The binder covers a surface made mostly of loops, where hydrophobic side chains lie among several aspartates, beside a short stretch of strand. This surface belongs to a ThuA-like domain-containing protein from Bacillota, and the binder is a helical minibinder of 70 residues. All structures and binding effects described here are computed rather than measured, and may be mistaken.

Target sequence: MSKKVFVLVHDYWHHDDSIKPMMNYLFNADYEVTFTKNPNDYFKGQFDLFLSFKDPIENDQIPTPIWCDEKWTEKFLNDIQNGMGTIMLHASLTDYTENHAILTNVVRSNFITHPEQCPLTVKPIAEHPIIEGIGKFTFPDFDEHYVMKMIPNADTTILAETVSKNGVQPAVWIHTYGKGKICCIVPAHTTQNLTCEPFVKLVKNAIDWV

Starting binder sequence: MNKEEVKRMAYDNGIVYLRRLIRKNGPIPEVEDLIKEFFKKILGSEEEAEELLEKLKKGEFEKIVKKMYQ

The two are predicted to dock like this:
């Protein structure tokens, strides 16, 4: 039986066309993938796996409240509590309102800023199936080195860091919420980096684990 | 949603937009105008939007700049 996957993408800074190439490497015919830029499509089904690359802010040129309102968030948290595997990538880790339930329960880290794009290296720092076979790698293109401040939580385990001339930041972490396994992956911004072999393998390992 | 809840929602989202716009543009006066327009759209009042903007500037603006540029 196919696993049902909801993939949420697209914001002003991360066009769905830039993200879509990575999906061709991640999912084969064993997955039934809903790839969408519309959060409201989430209400139309039940999913085994959730993957997001979408910033809570759709566009800062036309300011609106963040799209993850209370109703959407309630379904999301409930589905995770019931065992939905969850992967939060890059932009989906940013721009929540203070004390937002996704921030406190799923992301558990505050995005502060990033410097100008620079060479960026991923360094595994633990032993775990998600980082098995990955090793230390540097992205082929310049990328955004997010400054992330972890929210204190005894249940969160950091698996990898990002390293650049700008320092060291958390890059991959895991925890659970109810029965659901969650993996947060901070890199990457560019299509070239999202489709590089070691990064694709990292995300595939996370898909298998959550 | 009552009037206080709307102001709280506007303020909380205003912080998110302020952080975003300062990251993109730096701490320039044009950022304040964009936040004021956001508040006006939500609150329906220029006077209330200006009051909320001033509260935001006193409470958060310097904190955000300090975190980003220190």
């Amino acid at each position: 039986m196919s696993k049902k996957v909801f993939v949420l993408v697209h914001d002003y800074w991360h066009h769905d066309d830039s993200i879509k190439p990575m999906m061709n490497y991640l999912f084969n015919a064993d997955y039934e993938v809903t790839f969408t830029k519309n959060p409201n499509d989430y209400f139309k089904g039940q999913f085994d796996l959730f993957l997001s690359f979408k910033d809570p802010i759709e566009n800062d040129q036309i300011p609106t409240p963040i799209w993850c309102d209370e109703k959407w968030t309630e379904k999301f948290l409930n589905d995770i509590q019931n065992g939905m595997g969850t992967i939060m990538l890059h932009a989906s880790l940013t721009d929540y309102t203070e004390n937002h339930a996704i921030l406190t329960n799923v992301v558990r880290s505050n995005f502060i800023t990033h410097p100008e794009q620079c060479p960026l290296t991923v360094k595994p720092i633990a032993e775990h199936p998600i980082i098995e076979g990955i090793g230390k790698f540097t992205f082929p293109d310049f990328d955004e080195h997010y400054v992330m401040k972890m929210i204190p939580n005894a249940d969160t385990t950091i698996l990898a860091e990002t390293v650049s001339k700008n320092g060291v930041q958390p890059a991959v972490w895991i925890h659970t919420y109810g029965k659901g396994k969650i993996c947060c992956i901070v890199p990457a911004h560019t299509t070239q980096n999202l489709t590089c072999e070691p990064f694709v393998k990292l995300v595939k390992n996370a898909i298998d684990w959550v | 949603m009552n009037k206080e809840e709307v102001k709280r929602m506007a303020y909380d989202n205003g912080i998110v937009y302020l952080r975003r716009l300062i990251r993109k543009n730096g701490p320039i006066p044009e950022v304040e105008d964009l936040i004021k327009e956001f508040f006006k759209k939500i609150l329906g009042s220029e006077e209330e939007a200006e009051e909320l903007l001033e509260k935001l500037k006193k409470g958060e603006f310097e904190k955000i700049v300090k975190k980003m540029y220190q």

Helix 1 supplies most of the starting interface, reaching from target P65 to target F111 and T113, while F38 and I42 of helix 2 rest on the target's P63–P65 loop. Residues belong to the binder unless marked as the target's. Each mutant is built on and compared with the running best, initially the starting design.

Mutant 1 carries Y17E in helix 1. The tyrosine lies against target I57, D60, P63 and T64 and hydrogen-bonds to the target T64 backbone. Our model estimates that the replacement greatly diminishes binding. No reliable bound arrangement emerges; glutamate probably sacrifices packing while bringing negative charge near target D60.

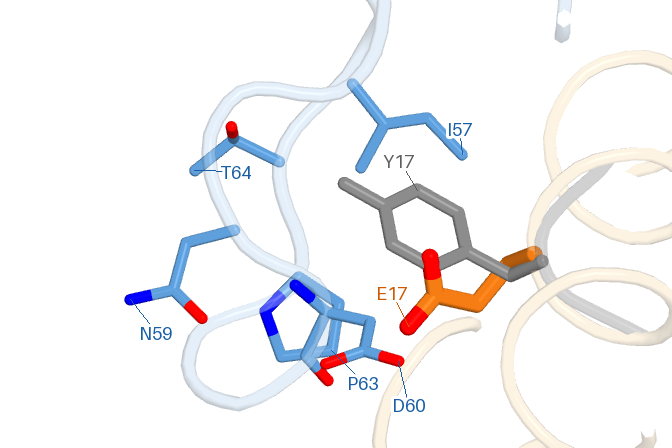
Y17E overlaid on the earlier pose near target I57, D60, P63 and T64, with the old side chain gray, the new one orange and target residues blue. Only one of the repeated predictions is pictured each time, with dashes for its possible hydrogen bonds; the text counts only contacts that most of the models share.

Mutant 2 carries V16A, shortening a helix 1 valine that touches target I57, D95 and T97. As modeled, it appears to impair binding. The binder's placement becomes uncertain, and alanine may be too small to fill the space between these loops.

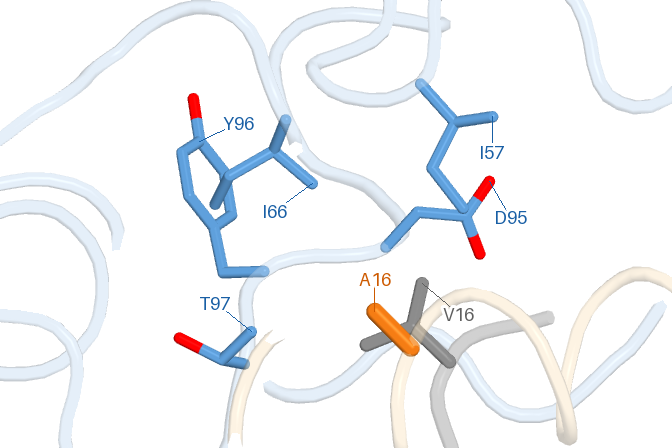
V16A beside target I57, D95 and T97.

Mutant 3 combines Y17F, R20M and K41L. Y17 hydrogen-bonds to target T64; R20, in helix 1, forms salt bridges with target D55 and D95; and K41, in helix 2, grazes target P63 and T64. For this combination, predicted binding gets worse, and the new contacts are unresolved. Losing the hydroxyl or either positive charge could contribute.

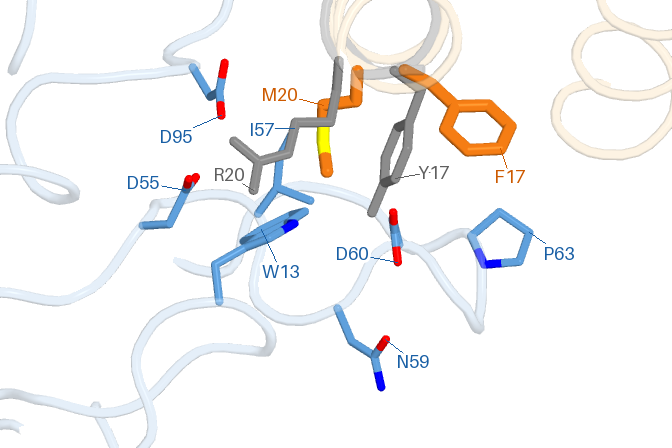
R20M and Y17F among target W13, D55, I57, D60, P63 and D95.

Mutant 4 pairs R19K in helix 1 with K67E in helix 3. Neither original residue contacts the target consistently. The model estimates that the pair greatly boosts binding, and both are carried forward. K19 remains free of steady contacts, but E67 meets target I112, and R23 gains a hydrogen bond to the target F111 backbone, while L21 leaves target D60. Closer seating against the strand may explain the gain, although neither replacement is tested alone.

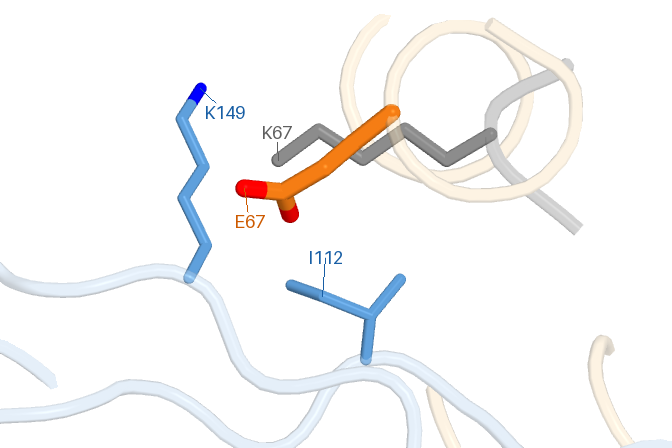
K67E beside target I112 and K149.

Mutant 5 carries K66E, reversing the charge of a helix 3 residue with no lasting target contact. In the model, it appears to leave binding essentially unaffected and is not kept. E66 also finds no partner, which probably explains the indifference.

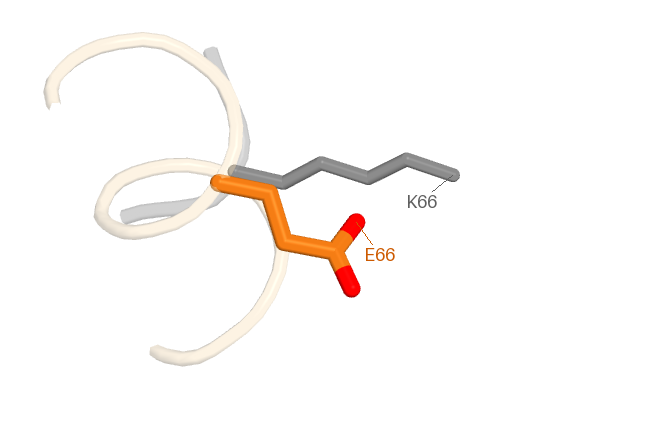
K66E, with no target residue close enough to be drawn.

Mutant 6 places Y17E in the running best, where the tyrosine still touches target I57, D60, P63 and T64. Here, predicted binding gets much worse. No dependable complex results, suggesting that the added strand contacts cannot offset a carboxylate at this position.

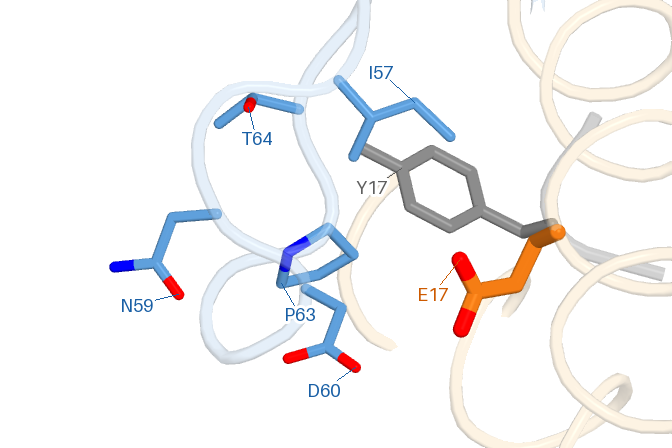
Y17E beside target I57, D60, P63 and T64.

Mutant 7 combines V16I, Y17E and E67K. V16 and Y17 both touch target I57 and neighboring loop residues, while E67 rests on target I112. The model estimates that the set sharply diminishes binding, leaving the interface undefined. Y17E could account for this by itself, so little is learned about isoleucine at position 16.

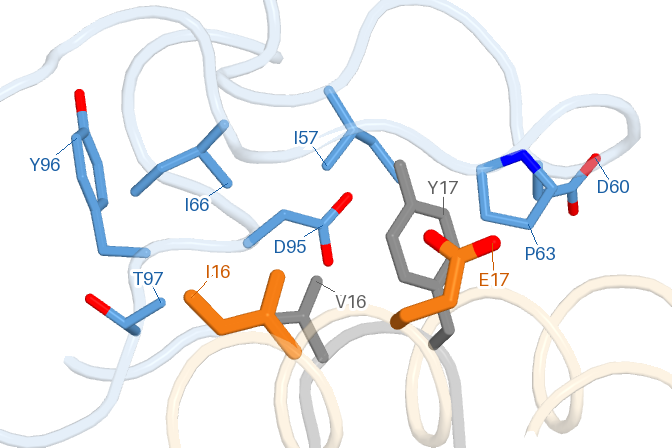
V16I and Y17E overlaid on the earlier pose near target I57, D60, P63, D95 and T97.

Mutant 8 carries Y17N, R23K and L34K. Y17 covers target P63, which L34 of helix 2 only brushes. R23, in helix 1, pairs with target D95 and hydrogen-bonds to the backbone of target F111 and I112. Modeled together, the replacements appear to impair binding severely, and no clear docking is found. Lysine may be unable to reproduce arginine's spread of hydrogen bonds, and asparagine offers little nonpolar surface, but their effects cannot be separated.

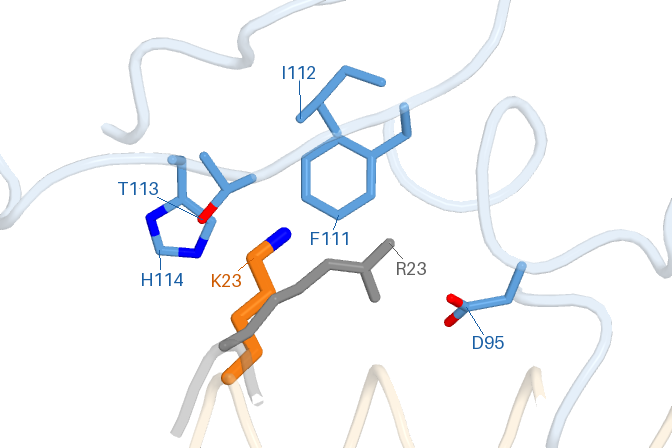
R23K overlaid on the earlier pose near target D95, F111, I112 and T113.

Mutant 9 combines R8E, K24L and K66E. R8 in helix 1 and K66 lack steady contacts, whereas K24, late in helix 1, forms a salt bridge with target D60. With these three, predicted binding gets better, and all enter the running best. L24 lies against target W13, a contact R20 gives up, while E8 and E66 stay unengaged. Leucine against the indole ring is a plausible reason, though the shift in overall charge could also matter.

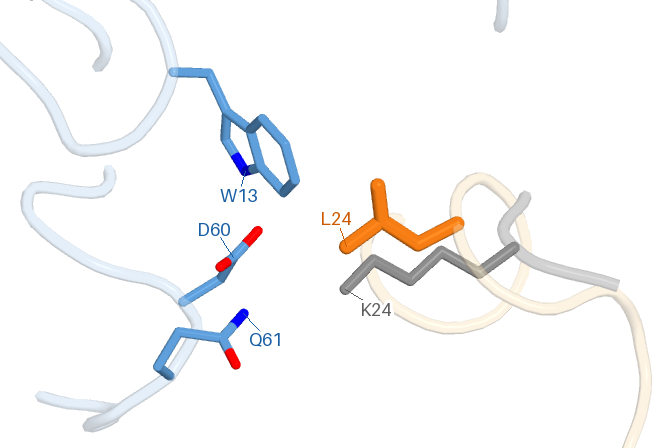
K24L beside target W13, D60 and Q61.

Mutant 10 carries N13D, Y17E and E67K. N13, in helix 1, touches target P65 and hydrogen-bonds to the target I66 backbone; Y17 lies along the same loop, and E67 meets target I112. The model estimates a large loss of binding, without a trustworthy bound structure. Two new carboxylates may suit this loop poorly, although Y17E alone could suffice.

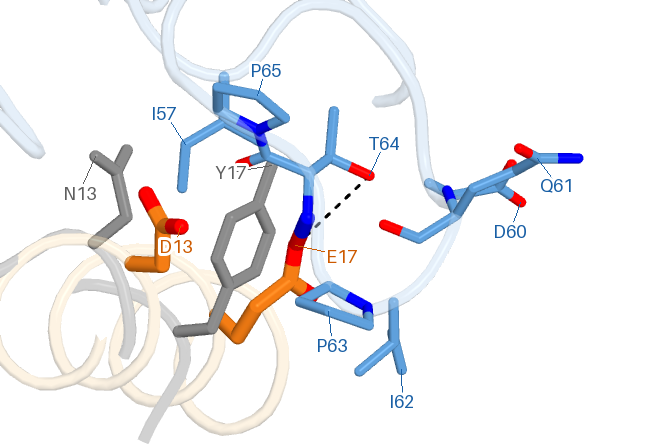
Y17E and N13D along target D60, P63, T64 and P65.

Mutant 11 pairs I15N with E67W. I15, in helix 1, makes only glancing contact with target E98, and E67 sits against target I112. The modeled pair appears to impair binding greatly, and its contacts cannot be assigned. Asparagine may destabilize the helix, or tryptophan may crowd the target strand.

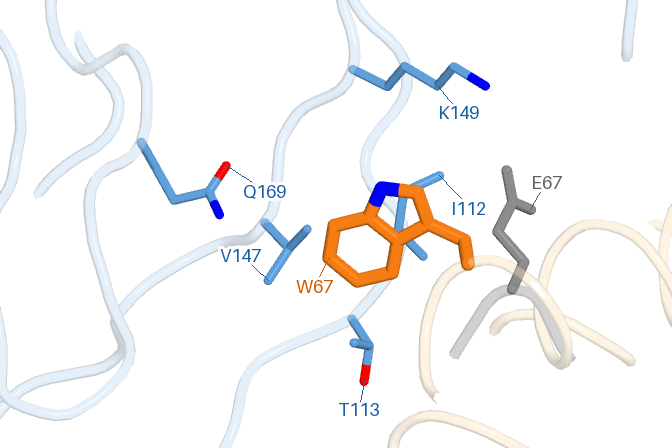
E67W near target I112, T113, V147 and K149.

Mutant 12 carries Y17L, removing the ring that spans target I57, D60, P63 and T64, along with its hydrogen bond. In this case predicted binding gets better, and L17 is retained. Leucine keeps only the contact with target P63, and binder E60 is no longer close to the like-charged target E98. The smaller footprint does not itself explain the gain, but a compact nonpolar residue may allow seating with less repulsion.

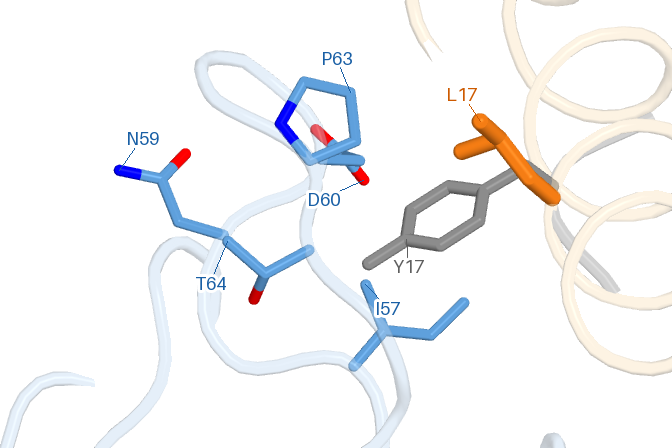
Y17L beside target I57, D60, P63 and T64.

Mutant 13 pairs V16R with L24K. V16 nestles among target I57, D95 and T97, and L24 covers target W13. By the model's estimate, binding falls steeply, with no settled placement. Arginine is probably too bulky for the valine's site, and lysine may forfeit the tryptophan contact; neither is isolated here.

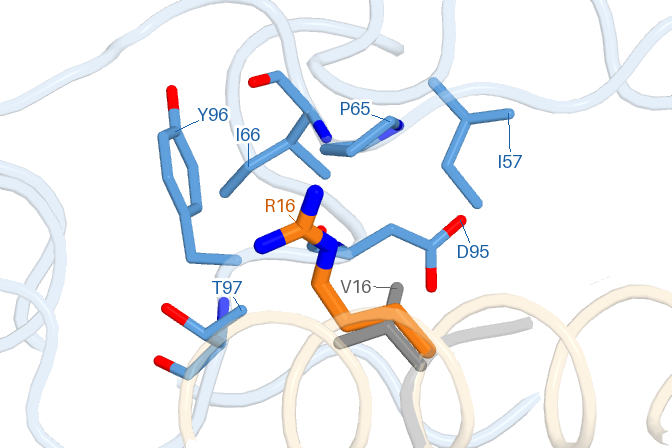
V16R overlaid on the earlier pose near target I57, D95 and T97.

Mutant 14 carries K41T, at a lysine that only skims target I62 and P63. As modeled, it appears to impair binding greatly. T41 has no stable contact, and R20 loses a salt bridge it has acquired with target D60. L17 and L21 now touch that aspartate, and R20 touches target W13. Such a shift may leave the acid poorly compensated, though the lysine's own contacts hardly explain so large an effect.

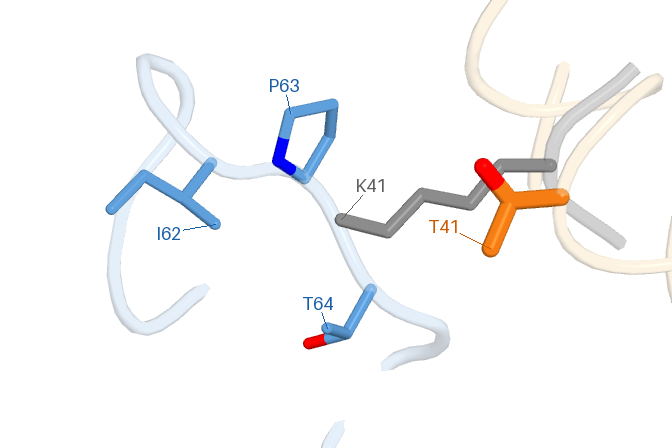
K41T beside target I62, P63 and T64.

Mutant 15 carries R20H. The arginine bridges target D55, D60 and D95 and leans on target I57. With histidine, predicted binding gets much worse. H20 touches target W13 and I57 but forms no salt bridges, while L24 loses target W13 and I42 loses target P65. A shorter, mostly neutral side chain seems unable to satisfy the acidic cluster.

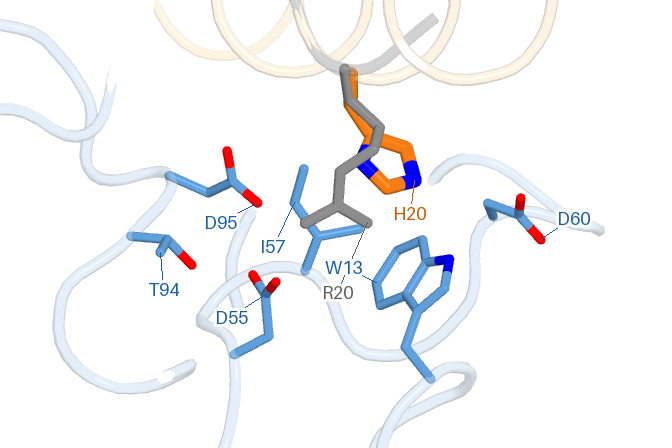
R20H among target W13, D55, I57, D60 and D95.

Mutant 16 combines M9I, R20N and E67V. M9, in helix 1, rests on target P65, R20 engages the target aspartates, and E67 touches target I112. The model estimates that binding is greatly diminished and offers no convincing complex. Loss of the arginine is a likely contributor, given R20H, but the other replacements may add to it.

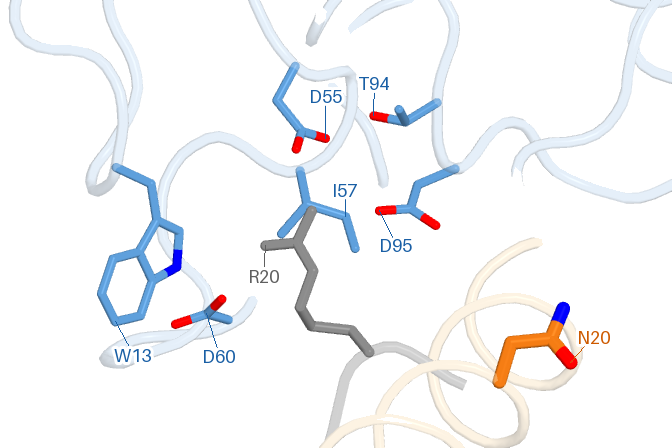
R20N overlaid on the earlier pose near target D55, D60 and D95.

Mutant 17 pairs D12K with K41F. D12, in helix 1, contacts target T97, and K41 lies at the fringe of target I62 and P63. In the model, the pair appears to impair binding severely. The new contacts are indeterminate, so the cause is unclear, although K41T also points to a sensitive position 41.

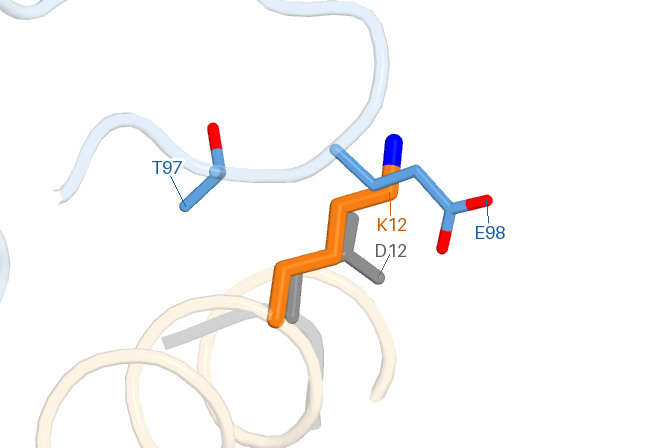
D12K overlaid on the earlier pose near target T97 and E98.

The best design overall is mutant 12, which differs from the start by R8E, Y17L, R19K, K24L, K66E and K67E. It is predicted to bind far better than the start, with a confidently modeled interface.

Its sequence is: MNKEEVKEMAYDNGIVLLKRLIRLNGPIPEVEDLIKEFFKKILGSEEEAEELLEKLKKGEFEKIVEEMYQ

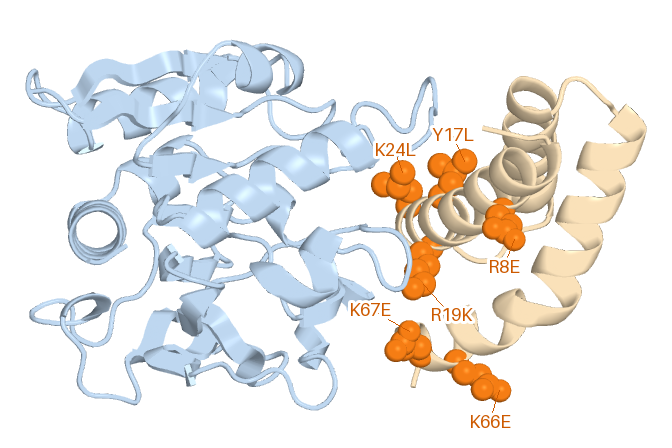
The final complex, with the target pale blue, the binder pale orange and side chains that differ from the start as orange spheres.

Against this target, the predictions favor a helix presenting two arginines: R20 for the cluster of target D55, D60 and D95, and R23 for target D95 and the strand backbone, with the evidence more direct for R20. Around them, they favor moderately sized nonpolar side chains: valine at 16 against target I57, leucine at 17 on target P63, and leucine at 24 on target W13. M9, N13, F38 and I42 gather around target P65, D12 meets target T97, and E67 reaches target I112. L24 and E67 are supported only in combination with other replacements.

The predictions disfavor glutamate at 17, alanine at 16, and giving up R20 or the seemingly peripheral K41; a bulky charged residue at 16 is also suspect. Position 66, which makes no steady target contact, appears to accept either charge.